# Nanobody mutations at the interface with an ACT domain-containing protein

The target was an ACT domain-containing protein from Sphingomonadales.

Target sequence: MTDRITIEYTPNEGATLRLLGLIERRGFRITAISMAEAAGGRHAALTLDLSARGGARALDTLGLQLRRLSDVQWVGAAPRAQLGRHLGEAA

Starting nanobody (VHH), numbered sequentially along the chain: QVQLVETGGGLVQAGGSLRLSCAASGNTSGIDRMGWYRQAPGKQRELVAAIDSDGSTLYADSVQGRFTISRDNAKNAVYLQMNSLTPEDTAVYFCNARVERGYSISANQPYWGQGTQVTVSS

All structures and binding effects described here were computed, not measured.

## 1. D32N+Y103R

In the starting nanobody, the first template, D32 in CDR1 grazed target W74, and Y103 in CDR3 packed against target L64. D32N+Y103R seemed to diminish predicted affinity and was not kept. The design had no reliable pose, so contacts could not explain the decline or assign it to either mutation.

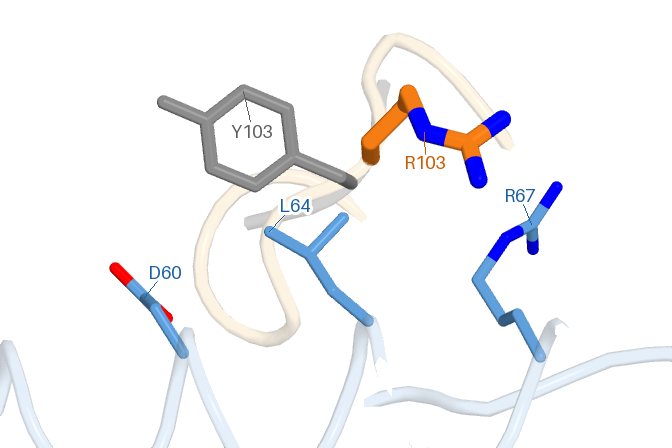
Y103R beside target D60, L64 and R67, with the old side chain gray, the new one orange and target residues blue. Only one of the repeated predictions is pictured each time, with dashes for its possible hydrogen bonds; some don't hold up in repeat predictions, and the text doesn't count them.

## 2. R33Y+R98Y

Binder R33 (CDR1) and R98 (CDR3) both formed salt bridges with target E8, and R98 also lay against target W74. Predictions flagged R33Y+R98Y as probably looser than the template, which was retained. No binding mode emerged with confidence. Tyrosine can donate a hydrogen bond but has no positive charge, so the pair plausibly left the E8 carboxylate poorly compensated.

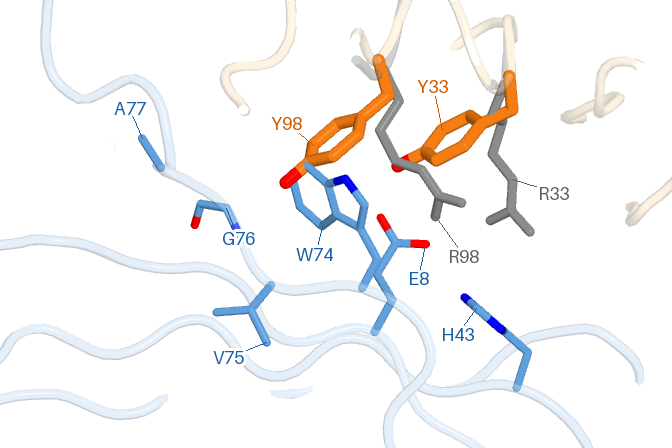
R33Y+R98Y laid onto the template's pose, with target E8, H43, W74, V75, G76 and A77.

## 3. R101Y+P110H

In CDR3, R101 had no persistent target contact, while P110 rested on target W74 and P79. Predicted affinity for R101Y+P110H was greatly improved, and this design became the template.

In a shifted pose, H110 packed against W74 and hydrogen-bonded to target E8, while binder I105 lost its packing against target A77. Y101 made no lasting contact. An imidazole offers both a flat face and polar nitrogens, which probably suited the neighboring tryptophan and glutamate, although the two mutations were not separated.

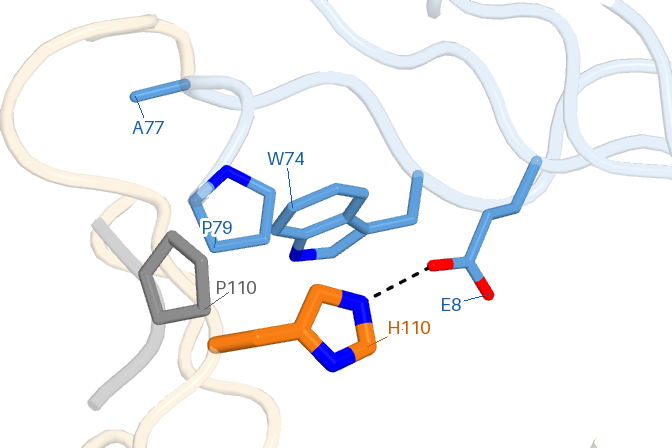
P110H with target E8, W74, A77 and P79.

## 4. L58I+H110G

Binder L58 in CDR2 packed against target A39 and H43, and binder H110 engaged target E8 and W74. L58I+H110G appeared to reduce modelled affinity sharply and was discarded. The complex could not be placed confidently. Glycine removed the ring that served both E8 and W74, a likely cost, though β-branched isoleucine may also have fitted the CDR2 site less well.

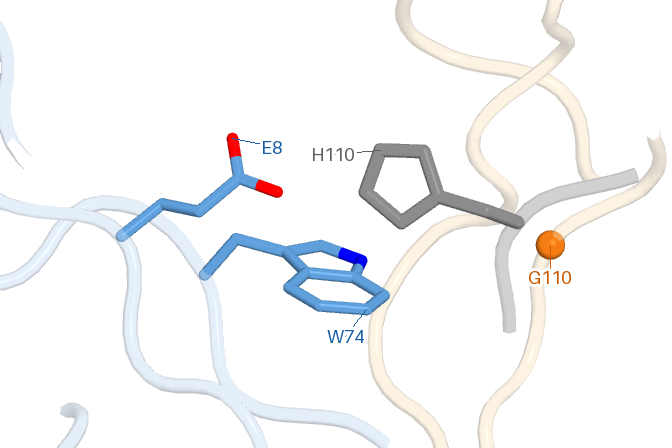
H110G laid onto the template's pose, with target E8 and W74.

## 5. Y103R+A107G

Within CDR3, Y103 lay against target L64, and A107 had no stable partner on the target. Y103R+A107G was predicted to bind more tightly than the template and replaced it.

R103 only brushed target D60, G107 made no steady contact, and binder R33 gained a hydrogen bond to target Q73. A positive charge near D60, or extra backbone freedom from glycine, may have helped. Y103R had also been part of the weaker design 1, so its value may have depended on the surrounding sequence.

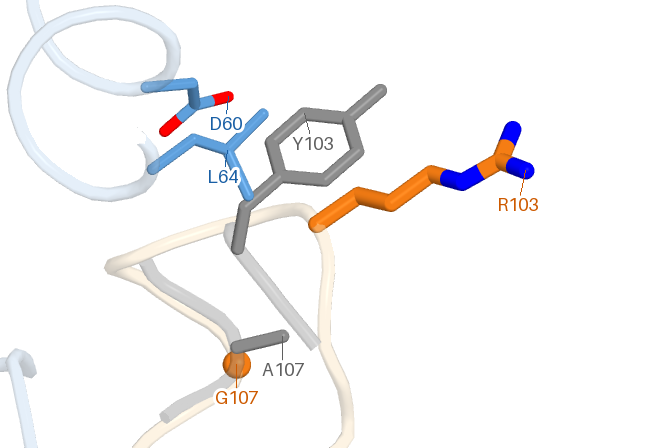
Y103R+A107G with target D60 and L64.

## 6. R103Q+S104R

The adjacent CDR3 residues R103 and S104 each lightly touched target D60. Computed affinity for R103Q+S104R was severely compromised, and the template stood.

R104 packed against D60 and formed a salt bridge with it, and the Q103 backbone hydrogen-bonded to target R67. However, the pose moved, and binder I105 lost its packing against target I5. The new polar contacts may have been a poor trade for a well-seated hydrophobic side chain.

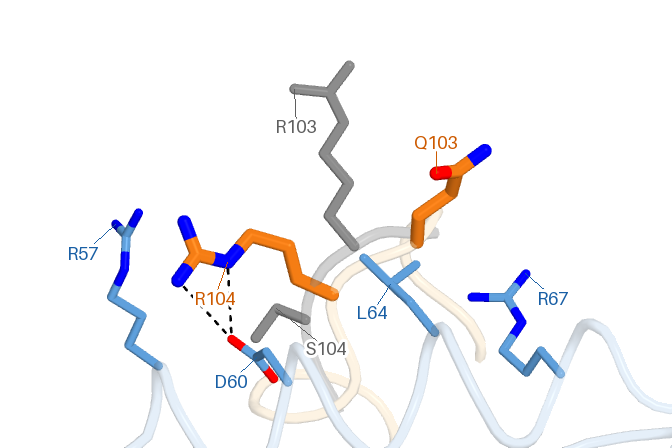
R103Q+S104R with target R57, D60, L64 and R67.

## 7. R103Y+H110Q

Binder R103 grazed target D60, while binder H110 hydrogen-bonded to target E8 and lay against target W74. R103Y+H110Q seemed to lower predicted affinity greatly and was not adopted.

Q110 kept both of histidine's contacts, and Y103 packed against target L64 and R67. Binder R33 gained a salt bridge with E8, and the binder's G102 backbone bonded to R67. These contacts did not explain the decline: a busier interface was not necessarily a better one.

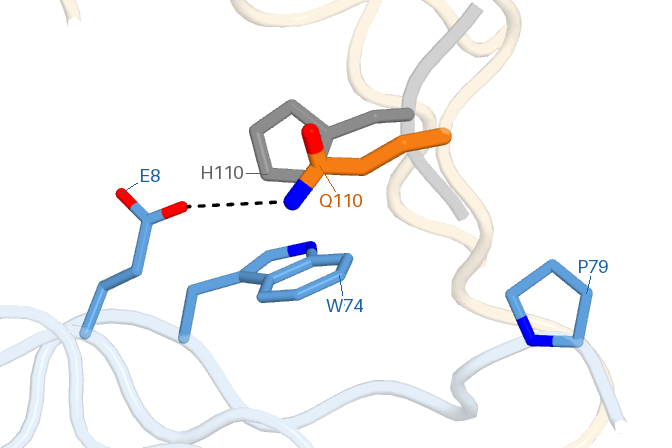
H110Q with target E8, W74 and P79.

## 8. S104Y+I105V

In CDR3, S104 scarcely met target D60, whereas I105 nestled among target I5, L59, G63, V75 and G76 and bonded to D60 through its backbone. S104Y+I105V was flagged in the predictions as probably far looser than the template and was dropped. No dependable pose resulted. Valine, one carbon smaller, may have underfilled this hydrophobic pocket, or the bulky tyrosine may have obstructed the loop's approach.

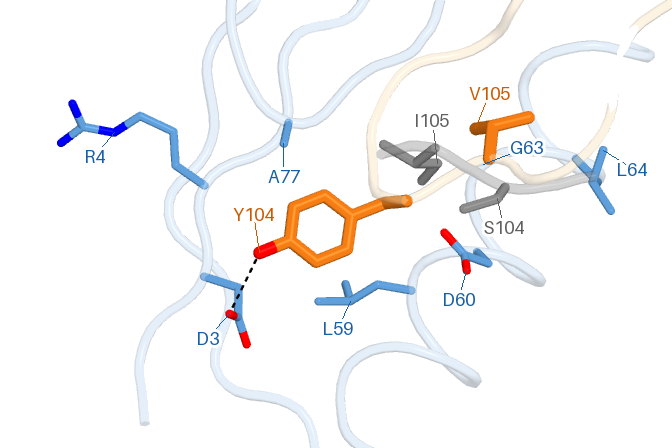
S104Y+I105V with target D3, R4, L59, D60, G63, L64 and A77.

## 9. D32G+R98Q

Binder D32 made glancing contact with target Q73 and W74, and binder R98 paired with target E8 while packing against W74. Modelled affinity for D32G+R98Q was much reduced, leaving the template unchanged. The binding geometry was uncertain. Neutral glutamine could not reproduce the salt bridge, a plausible cause, and glycine may additionally have loosened CDR1.

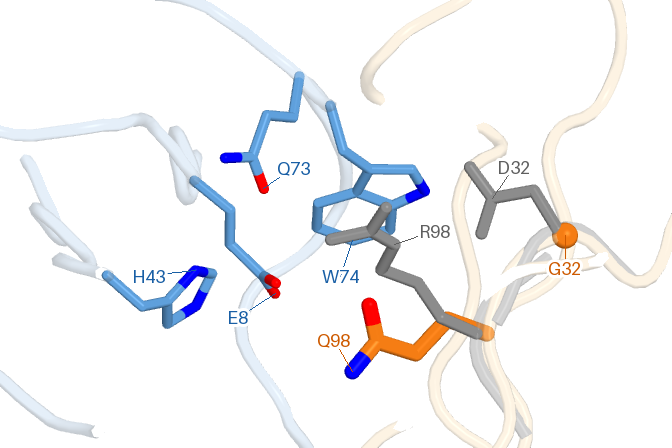
D32G+R98Q laid onto the template's pose, with target E8, H43, Q73 and W74.

## 10. E100D+N108D

CDR3 residues E100 and N108 both packed against target W74. E100 also formed a salt bridge with target R67, and N108 hydrogen-bonded to the backbones of target V75 and A77. E100D+N108D appeared to weaken predicted binding substantially and was rejected.

The pose shifted, leaving D100 without a steady contact and D108 just touching A77, and binder R33 lost its bond to target Q73. Aspartate was probably too short at position 100, and at 108 it lacked the amide that can donate a hydrogen bond to a backbone carbonyl.

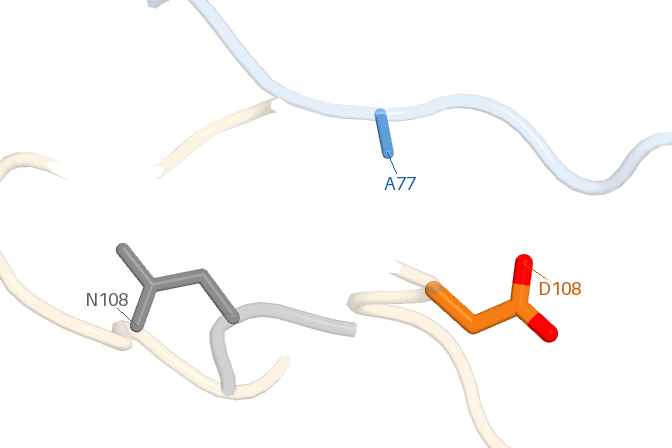
N108D with target A77, the template being laid onto the new pose.

## 11. D32N+H110P

Binder D32 skimmed target Q73 and W74, and binder H110 contacted target E8 and W74. D32N+H110P was predicted to be far looser than the template, which remained in place. The model gave no trustworthy pose. Restoring proline removed the side chain that hydrogen-bonded to E8 and constrained the backbone, either of which might have contributed.

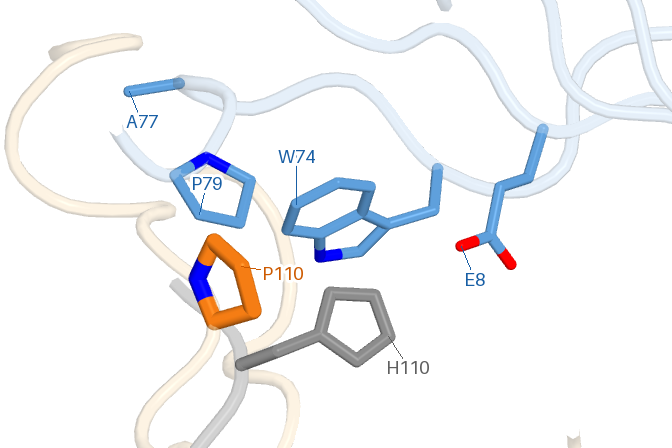
H110P with target E8, W74, A77 and P79.

## 12. D32N+S56N

Binder D32 lay at the margin of target Q73 and W74, and S56 in CDR2 had no consistent target contact. Predicted affinity for D32N+S56N was improved, and the design was carried forward as the template.

N32 hydrogen-bonded to the Q73 backbone, while N56 stayed unengaged. Binder R33 exchanged its Q73 bond for a salt bridge with target E8, and framework Y37 gained packing and a hydrogen bond to the backbone at target A91. An amide probably suited the Q73 backbone better than a carboxylate did. D32N was never tested alone, however, and had also appeared in the weaker designs 1 and 11.

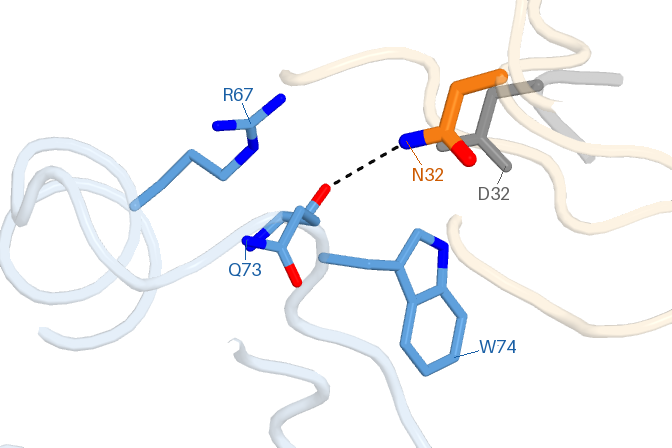
D32N with target R67, Q73 and W74.

## 13. L58S+H110E

Binder L58 sat against target A39, R42 and H43, and binder H110 spanned target E8 and W74. L58S+H110E seemed to diminish computed affinity greatly and was set aside. No convincing pose was found. Glutamate would have brought a like charge next to E8, and serine offered little of leucine's nonpolar surface, so both mutations may have been costly.

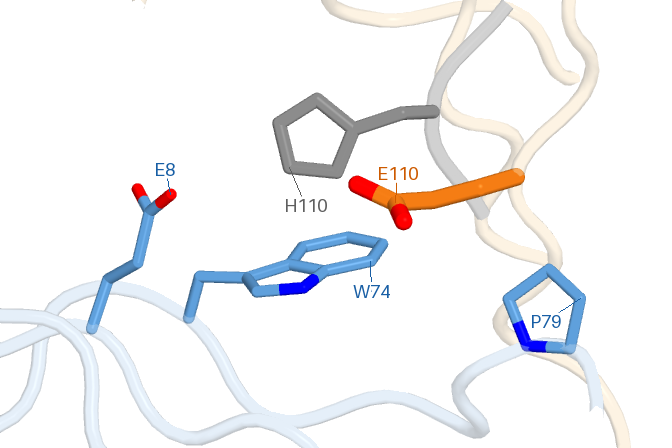
H110E with target E8, W74 and P79.

## 14. R98K+G102T

In CDR3, R98 engaged target E8 and W74, and G102 brushed target L64. Predictions marked R98K+G102T as probably much looser than the template, and it was not kept.

K98 preserved the salt bridge and packing, and T102 still only brushed L64. Binder D61 gained a salt bridge with target R42, and binder E100 packed against W74. However, binder N32 and Y37 lost their bonds to target Q73 and A91, respectively, and binder I105 came away from target G76. Charge alone may not have replaced arginine's flat guanidinium group, or threonine may have distorted a turn that needed glycine.

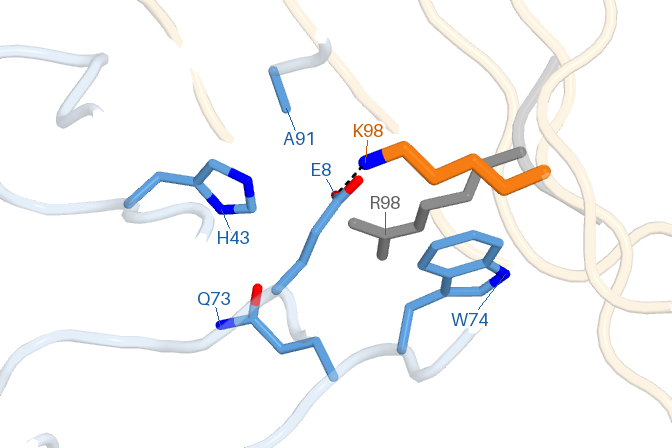
R98K with target E8, H43, Q73, W74 and A91.

## 15. R33W+R98L

Binder R33 and R98 both formed salt bridges with target E8, with R33 also bonding to target H43 and R98 lying against target W74. Expected affinity for R33W+R98L was heavily compromised, and the template was retained. The pose was unresolved. Two hydrophobic side chains would probably have shielded E8 from water without balancing its charge.

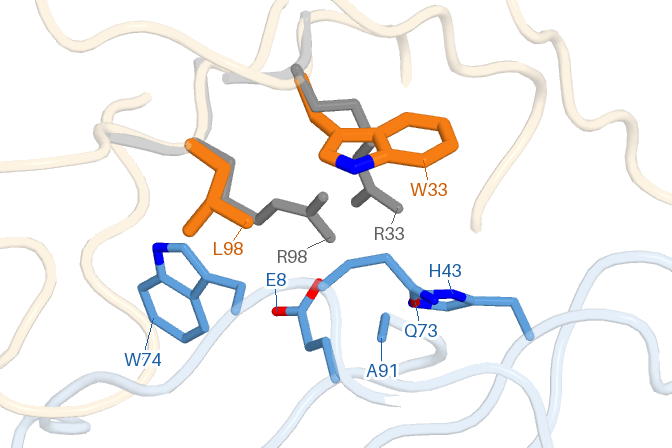
R33W+R98L laid onto the template's pose, with target E8, H43, Q73, W74 and A91.

## 16. R33D+R98Q

Binder R33 linked target E8 and H43, and binder R98 linked target E8 and W74. R33D+R98Q appeared to cut predicted affinity steeply and was discarded. No reliable complex was obtained. Removing both positive charges and placing an acid near E8 likely turned attraction into repulsion.

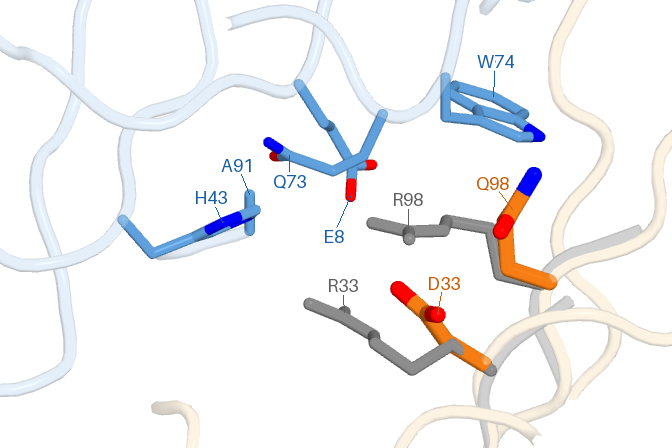
R33D+R98Q laid onto the template's pose, with target E8, H43, Q73, W74 and A91.

## Final design and target preferences

Design 12 was the best overall. It carried D32N+S56N+R101Y+Y103R+A107G+P110H, had a confidently modelled interface and was predicted to bind far better than the starting nanobody.

Final sequence: QVQLVETGGGLVQAGGSLRLSCAASGNTSGINRMGWYRQAPGKQRELVAAIDSDGNTLYADSVQGRFTISRDNAKNAVYLQMNSLTPEDTAVYFCNARVEYGRSISGNQHYWGQGTQVTVSS

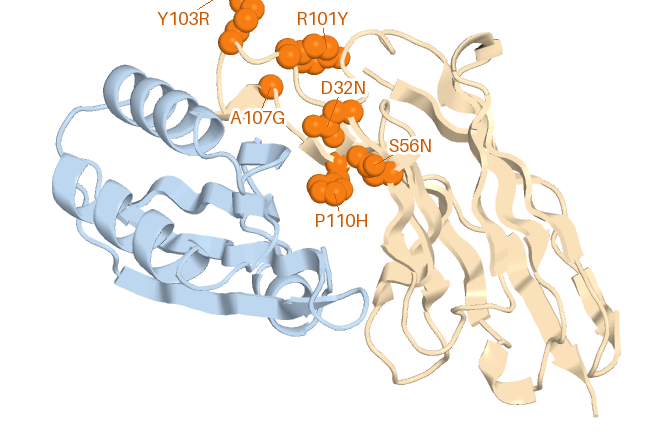
The final complex, with the target pale blue, the binder pale orange and side chains that differ from the start as orange spheres.

The predictions favored a binder that surrounded target E8 with positive charges and hydrogen-bond donors while packing against target W74. Arginines at binder positions 33 and 98 and histidine at 110 filled this role. Every design replacing any of the three fared worse, although each carried two mutations.

The favored interface also placed binder I105 in the hydrophobic pocket around target I5, L59 and V75, and binder L58 against target A39, R42 and H43. Binder N32 and N108 offered amides to the target backbone at Q73 and V75, and the long acidic side chain of binder E100 reached target R67. Framework Y37 and L47, never varied, met the target's C-terminus. Binder N56, Y101, R103 and G107 accompanied improvements with little or no direct contact.

The predictions argued against neutral or acidic replacements for the arginines facing target E8, against giving up histidine at binder position 110, and against shorter side chains at 58, 100 or 105. They also disfavored new peripheral salt bridges that came with lost packing around binder I105.